The target is a helix-turn-helix domain-containing protein from Phascolarctobacterium: MYDEIKLKGVGARIRNLRADQELTQFELAEKIGVSQTHLSNIECGRVQISLKLLLRIANVLERRLDYFLGLPSLPFADAAPQGSYTVEELGTLLQMLQLLKTTNH

The starting binder is a nanobody: DVQLVESGGGLVQPGGSLRLSCAASGFTLSTHAMSWFRQAPGKEREFIGAIFPIGGTTYYADSEKGRFTISRDNSKNTLYLQMNSLRPEDTAVYYCAAMPPSKGGLSDFRAYWGQGTLVTVSS

Predicted structure:
């Protein structure tokens, strides 16, 4: 048995939080080191965001990753999980936690 | 055909120990990220922990407080959850899950589930 997990809505959460903080796409793109066009594509869902870029956005917008991923809580959101995990391991753990969003019936 | 089958659940007294197994077929367990979840009656499913394919690094939810250990036996294609110092609050259906590891991004993916094994902790 399997579930197909769709990682929608990350871009929209970025856009909403950016707008709430009164930042233009140009201003956020400059702070995170990408073109405005690239950020627009991310916010509209045309391009999937890398985990490294999402971490930069989370830092600039001062929100935890669980906000952008729509997760109820992140077991590693504390300051402790520094360099203990590769980017691939962290991405894998985040995707595993997405399973909680689809299985609570 | 991919299957995950949990076993080893049952009735145990508070303070006891139990080892759950998750037998995988249709894929090589060590090529996937494997995890344990549980769901108590009337409650939301919660994450227990995971073991990553390369290096076998483990991660546990903070709620565990060091009572549970995840391991695997690649020769048996089987994932384990060792549970110690069990409490009535640990009563739940326990599920294993499998998914491909991330390559550094967040993408759509397919996750496989077992059918679950019931653990009851009661005097």
């Amino acid at each position: 048995m399997y579930d197909e997990i769709k990682l929608k809505g990350v871009g929209a959460r970025i856009r909403n939080l950016r707008a709430d903080q009164e930042l233009t796409q140009f201003e956020l793109a400059e702070k995170i080191g990408v073109s405005q066009t690239h950020l627009s594509n991310i916010e509209c869902g045309r391009v999937q965001i890398s985990l490294k870029l999402l971490l930069r956005i989370a830092n600039v917008l001062e929100r935890r990753l669980d906000y952008f991923l729509g997760l109820p809580s992140l077991p590693f959101a504390d300051a402790a999980p520094q360099g203990s995990y590769t980017v691939e391991e962290l991405g894998t753990l985040l995707q595993m936690l997405q399973l909680l969003k689809t299985t609570n019936h | 055909d991919v299957q995950l089958v949990e076993s080893g659940g049952g009735l145990v007294q508070p303070g006891g120990s139990l080892r759950l197994s998750c037998a995988a077929s249709g894929f090589t367990l060590s090529t996937h990220a494997m995890s344990w979840f549980r769901q108590a009656p009337g409650k939301e499913r919660e994450f227990i922990g995971a073991i990553f394919p390369i290096g076998g690094t483990t991660y546990y939810a903070d709620s565990e407080k060091g009572r549970f250990t995840i391991s695997r036996d690649n020769s048996k294609n089987t994932l384990y959850l060792q549970m110690n110092s069990l409490r009535p609050e640990d009563t739940a259906v326990y599920y294993c899950a499998a998914m491909p590891p991330s390559k550094g991004g967040l993408s759509d993916f397919r996750a496989y589930w077992g059918q679950g094994t019931l653990v009851t902790v009661s005097s």

Residues are numbered sequentially along each chain, not by an antibody scheme. Nothing here is measured: structures and binding effects alike are computed predictions.

The site centres on the target's N-terminal strand, Tyr2 to Ile5, and its helix from about Val87 to Leu100. The binder's CDR3 pairs with the strand through backbone hydrogen bonds and also reaches the helix and the region around target Leu51. CDR1, CDR2 and several framework residues cover more of the helix. Each step makes one substitution in the incumbent, the best design so far.

As long as it carries asparagine in place of Arg110, the binder is predicted to underperform the incumbent. This CDR3 arginine lies against target Tyr2 and forms a salt bridge with target Glu4. Asparagine is shorter and uncharged, so it probably gives up both, although the variant has no reliable bound structure to confirm this. Arg110 stays.

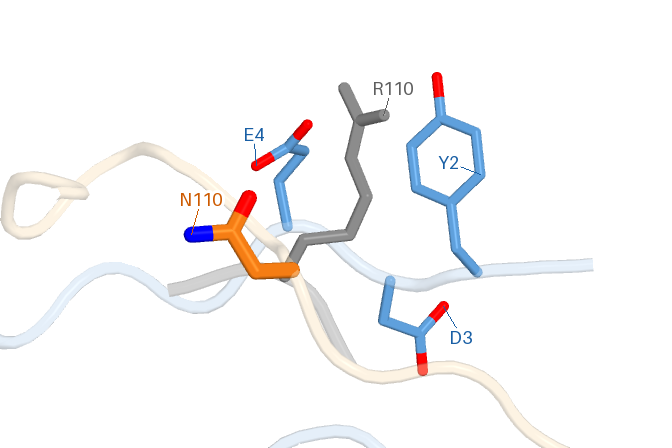
Asparagine (orange) in place of Arg110 (gray), overlaid on the earlier pose, with target Tyr2, Asp3 and Glu4 in blue. These views use one predicted model apiece and draw its polar contacts as dashes; the text follows the consensus of the predictions, so the two can differ.

Given threonine in place of Gly105, binding is expected to improve. The CDR3 glycine only grazes target Ile49, Ser50, Leu51 and Gln95, and threonine grazes the same residues except Gln95. These contacts do not explain the gain, though a branched side chain may steady the loop. Thr105 is carried forward.

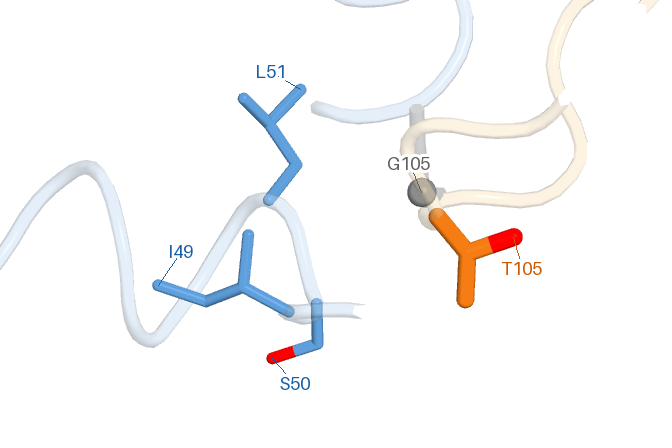
Threonine in place of Gly105, beside target Ile49, Ser50 and Leu51.

Following the substitution of asparagine in place of Gly104, predicted binding is sharply reduced. This glycine makes a backbone hydrogen bond with target Leu51, whereas the variant cannot be placed on the target with confidence. CDR3 may need glycine's small size or unusual backbone angles to make that bond, and Gly104 is kept.

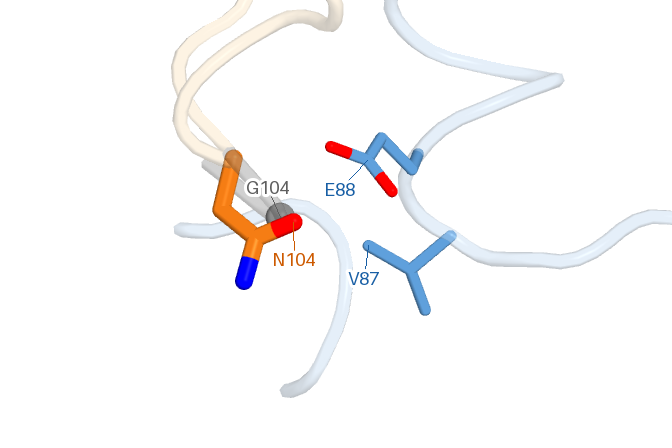
Asparagine in place of Gly104, with target Val87 and Glu88.

Alanine in place of Pro100 appears to impair modelled binding severely. The proline's backbone hydrogen-bonds to target Gln95, and with alanine no convincing complex emerges. Proline's ring restricts the backbone and plausibly holds CDR3 in its binding shape. The incumbent stands.

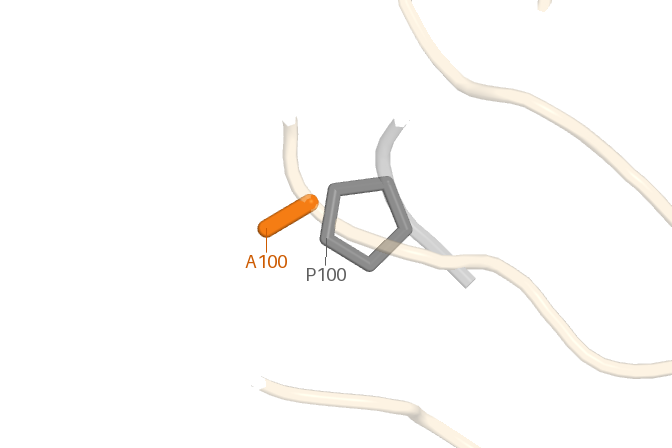
Alanine in place of Pro100, with no target residue near enough to draw.

With valine in place of Thr105, the binder is predicted to hold the target more firmly. Valine keeps the light contacts with target Ile49, Ser50 and Leu51 and also brushes target Gln48. It has threonine's branched shape with a methyl for the hydroxyl, which suggests that a nonpolar group suits this spot. Val105 joins the incumbent.

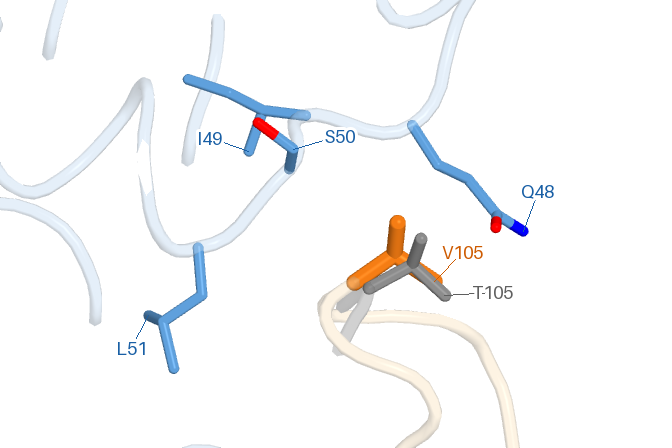
Valine in place of Thr105, beside target Gln48, Ile49, Ser50 and Leu51.

As long as leucine stands in place of Tyr59, the binder is expected to bind less well than the incumbent. The CDR2 tyrosine rests against target Phe76, Tyr85 and Leu93, and leucine no longer reaches Tyr85. Binder Phe47 picks up target Phe76, but other contacts go, including the hydrogen bond from binder Thr57 to target Glu89. The broad ring seems to span this patch better, and it is retained.

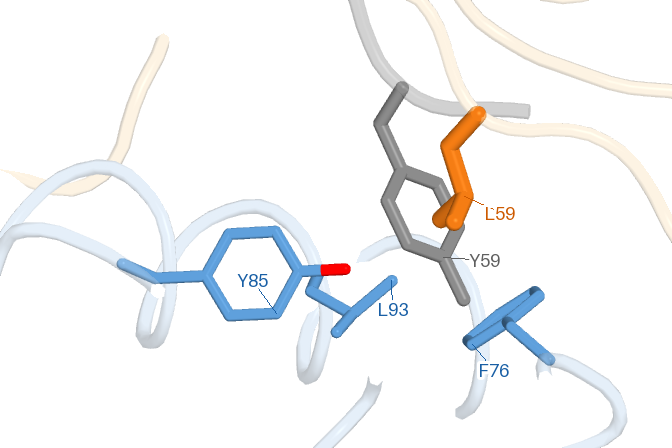
Leucine in place of Tyr59, with target Phe76, Tyr85 and Leu93.

Given arginine in place of Ser35, the prediction is for greatly diminished binding. This small CDR1 residue sits against target Met96. The variant has no dependable bound arrangement, probably because a long, charged side chain cannot fit against that hydrophobic part of the helix. Ser35 remains.

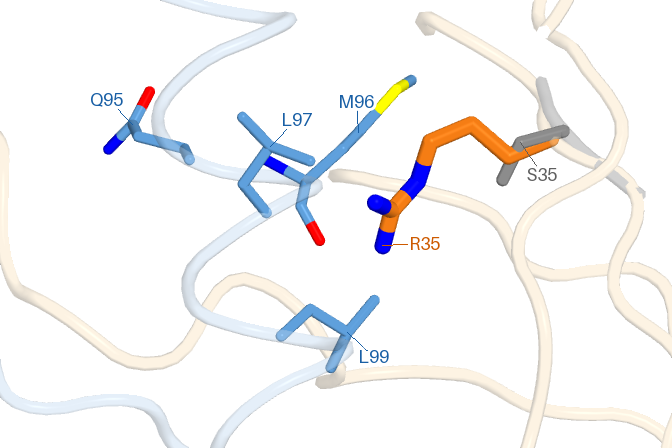
Arginine in place of Ser35, overlaid on the earlier pose, with target Gln95, Met96, Leu97 and Leu99.

Following a change to glycine in place of Ser107, computed binding falls steeply. The CDR3 serine lies against target Gln48, and its backbone hydrogen-bonds to target Gln95; glycine only skims them. Binder Leu106 gains contact with target Leu51, but CDR2 loses packing against target Phe76 and Glu89. A looser loop may be responsible, and the serine is kept.

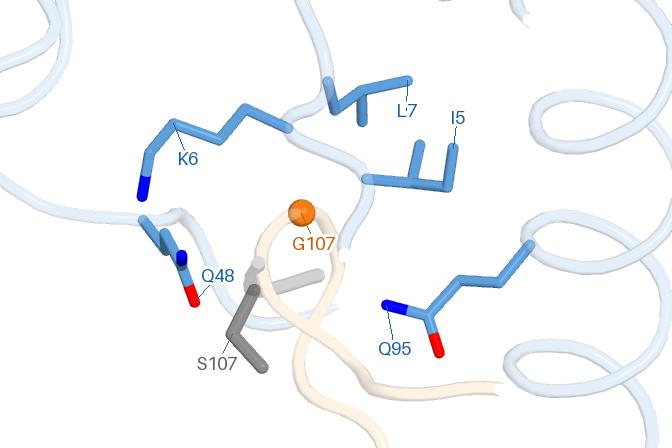
Glycine in place of Ser107, with target Ile5, Lys6, Leu7, Gln48 and Gln95.

Alanine in place of Ser102 appears to weaken predicted binding greatly. At this CDR3 position, both residues touch target Gly91 and Thr92 and make a backbone hydrogen bond to the latter, so local contacts do not explain the result. Farther away, binder Phe47 and Tyr59 gain contacts while binder Thr57 loses its hold on target Glu89, a loss that may contribute. The substitution is dropped.

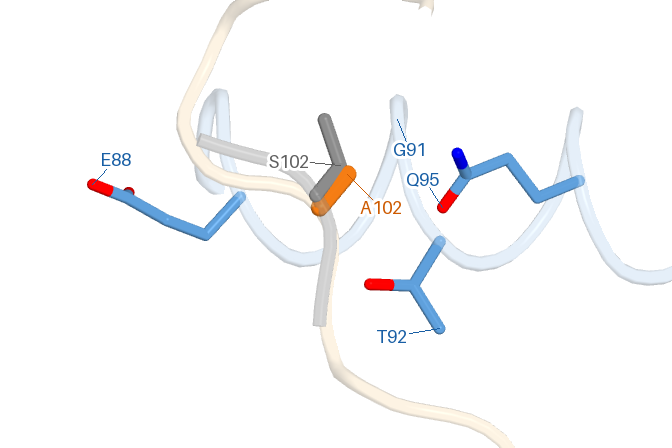
Alanine in place of Ser102, with target Glu88, Gly91, Thr92 and Gln95.

With valine in place of Ala33, the modelled binder holds the target far less firmly. The CDR1 alanine lightly touches target Thr92 and Met96, and the valine variant finds no trustworthy fit. There may be no room for extra methyl groups so near the helix. Ala33 stays.

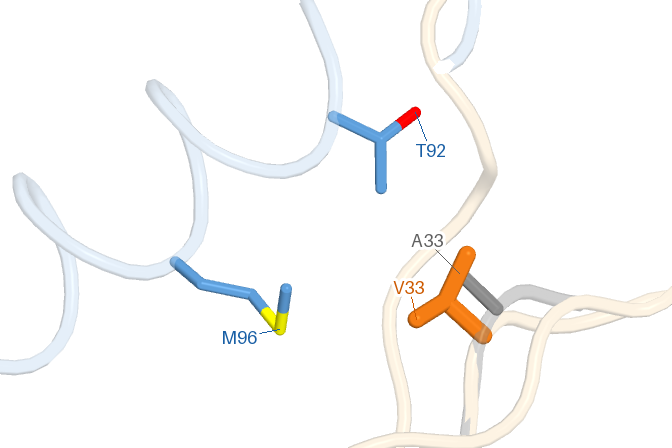
Valine in place of Ala33, beside target Thr92 and Met96.

As long as serine is included in place of Ile54, the binder is predicted to outbind the incumbent. The CDR2 isoleucine only brushes target Glu89, and serine makes no lasting target contact, while binder Phe47 gains packing against target Pro75. The benefit may be indirect, with a small polar residue at the rim letting the binder settle differently. Ser54 is carried forward alongside Val105.

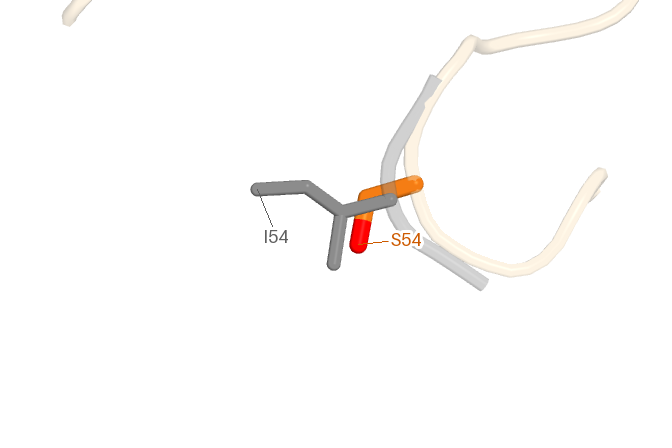
Serine in place of Ile54, with no target residue near enough to draw.

Given leucine in place of Gly104, much weaker binding is expected. Glycine supports the backbone hydrogen bond to target Leu51, while leucine leaves the complex without a reliable structure. Since polar asparagine and nonpolar leucine both fare badly, the likely problem is having a side chain here at all. The glycine stays.

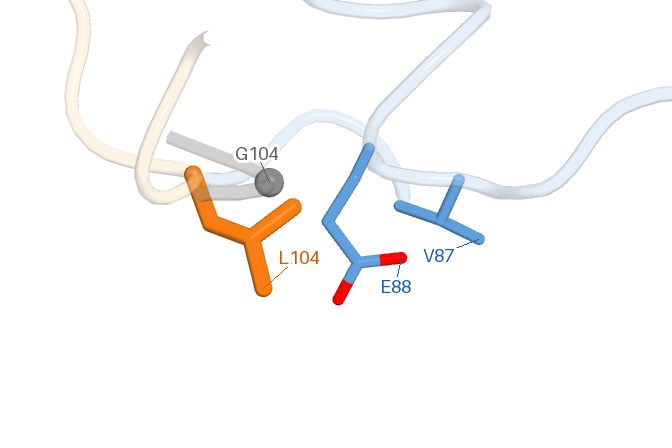
Leucine in place of Gly104, overlaid on the earlier pose, with target Val87 and Glu88.

Following the introduction of histidine in place of Phe109, predicted binding is greatly reduced. This CDR3 phenylalanine bridges strand and helix, touching target Ile5, Leu7, Gln95 and Leu99. Histidine keeps the backbone hydrogen bond to target Ile5 but loses both leucines, and binder Arg110 loses packing against target Glu4. A smaller, polar ring seems a poor match for this hydrophobic pocket, so Phe109 is retained.

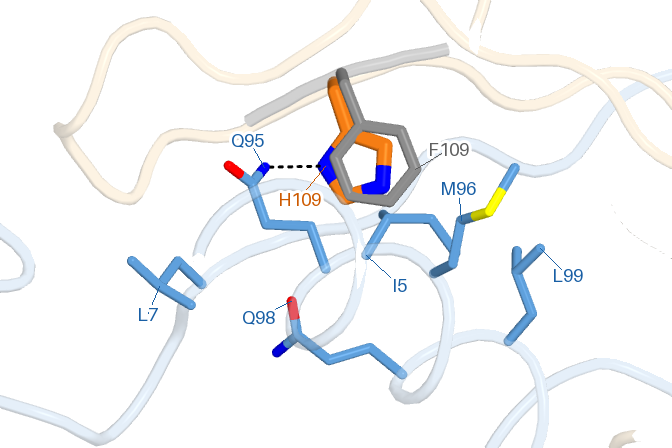
Histidine in place of Phe109, with target residues including Ile5, Leu7, Gln95 and Leu99.

Methionine in place of Asp108 appears to do severe harm to computed binding. The CDR3 aspartate forms a salt bridge with target Lys6 and a hydrogen bond to the backbone of target Leu7. Methionine has no carboxylate to do these jobs, which probably explains why no credible complex results. Asp108 remains.

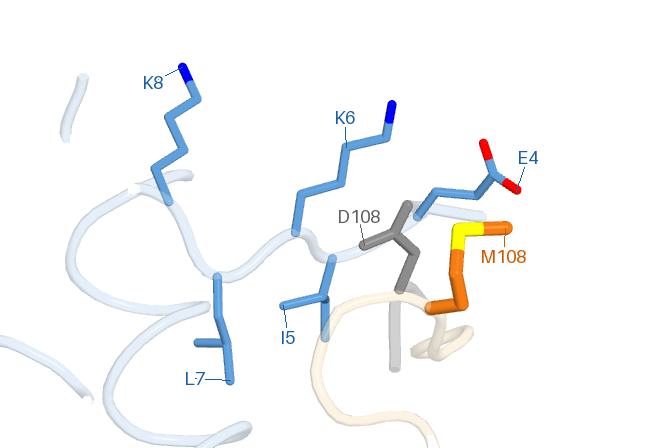
Methionine in place of Asp108, beside target Glu4 through Lys8.

With glutamine in place of Leu106, the binder is expected to grip the target much less firmly. In the incumbent, this CDR3 leucine pairs its backbone with target Ile49 and nestles among target Ile49, Gly91 and Gln95. The variant's placement is uncertain, perhaps because burying a polar amide there is costly. The leucine is kept.

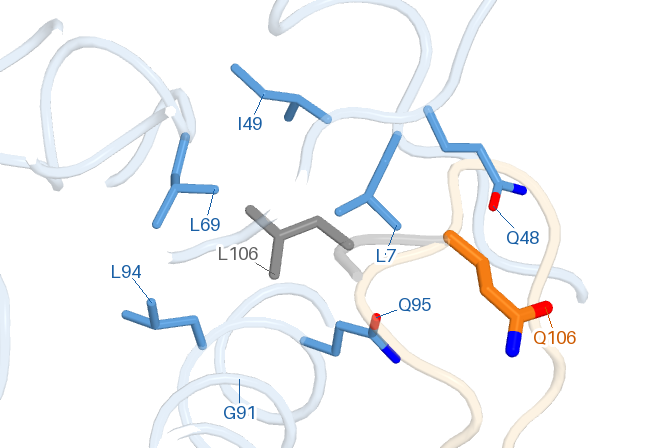
Glutamine in place of Leu106, overlaid on the earlier pose, with target residues including Ile49, Gly91, Leu94 and Gln95.

As long as it has threonine in place of Ser35, the binder is predicted to fall far behind the incumbent. Threonine still touches target Met96, but contacts shift elsewhere. Some form, including a backbone hydrogen bond from binder Pro100 to target Gln95, while binder Arg45 loses its hydrogen bonds to target Leu99 and Thr102. Together with the arginine result, this suggests that position 35 tolerates little added bulk. The serine stays.

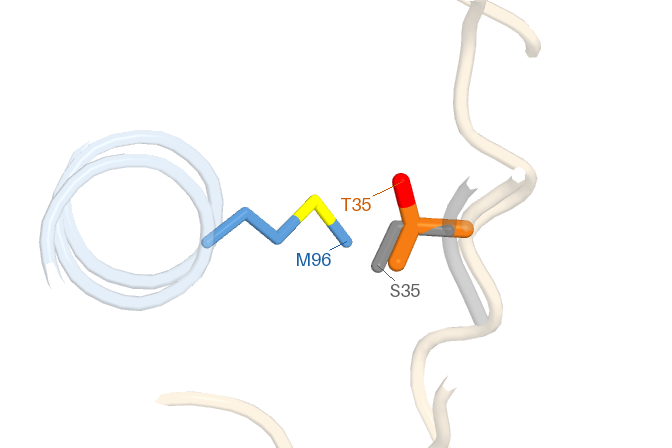
Threonine in place of Ser35, beside target Met96.

Given glutamate in place of Arg110, binding is expected to be sharply diminished. Glutamate still lies against target Tyr2 and Glu4, but the salt bridge is gone and the binder's framework contacts rearrange. Asparagine removes the positive charge, while glutamate reverses it and probably repels target Glu4. The incumbent is unchanged.

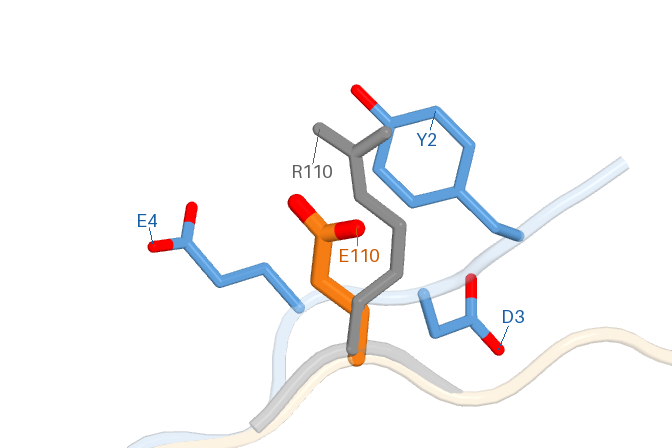
Glutamate in place of Arg110, with target Tyr2, Asp3 and Glu4.

Following a switch to asparagine in place of Phe52, modelled binding drops a long way. The CDR2 ring covers target Tyr85, Glu89, Thr92 and Leu93, and without it no well-supported complex is found. A small amide presumably cannot replace that broad nonpolar surface, so Phe52 is kept.

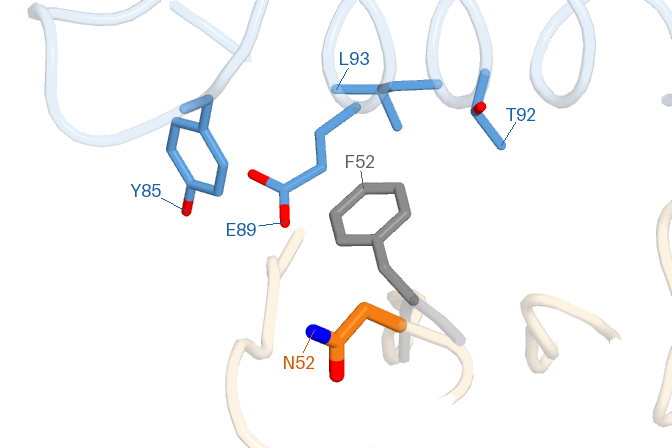
Asparagine in place of Phe52, overlaid on the earlier pose, with target Tyr85, Glu89, Thr92 and Leu93.

The best design of the series carries serine in place of Ile54 and valine in place of Gly105: DVQLVESGGGLVQPGGSLRLSCAASGFTLSTHAMSWFRQAPGKEREFIGAIFPSGGTTYYADSEKGRFTISRDNSKNTLYLQMNSLRPEDTAVYYCAAMPPSKGVLSDFRAYWGQGTLVTVSS

It ranks far above the starting binder in predicted binding, and its interface is modelled with moderate confidence.

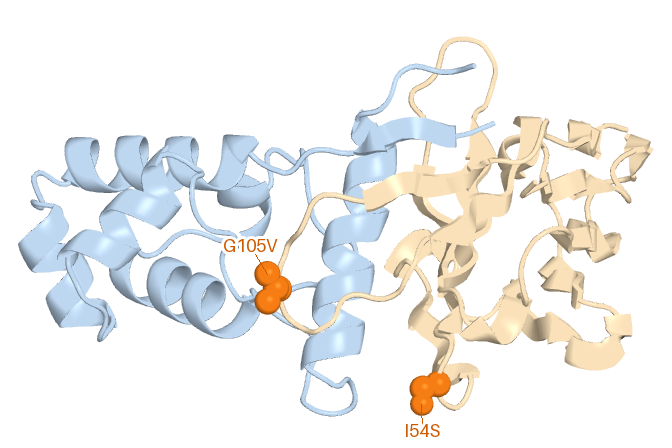
The whole final complex, with the target in pale blue, the binder in pale orange, and binder Ser54 and Val105 as orange spheres.

Against this target, the predictions favor a CDR3 that pairs with the N-terminal strand and complements its charges, with Asp108 facing target Lys6 and Arg110 facing target Glu4. They favor hydrophobic side chains at binder Leu106 and Phe109, and aromatic rings at binder Phe52 and Tyr59 over target Tyr85 and Leu93. The binder's framework residues Phe37, Arg45, Phe47 and Trp113 complete the modelled interface, though no step tests them.

The predictions also favor keeping the binder's Pro100, Ser102, Gly104 and Ser107, which probably shape CDR3, and its small Ala33 and Ser35 near target Met96. The predicted gains come at lightly engaged binder positions, with a branched, preferably nonpolar residue at 105 and a small polar one at 54. The substitutions to avoid are those that add bulk at 33, 35 or 104, put polar groups at 52, 106 or 109, or remove the charges at 108 and 110.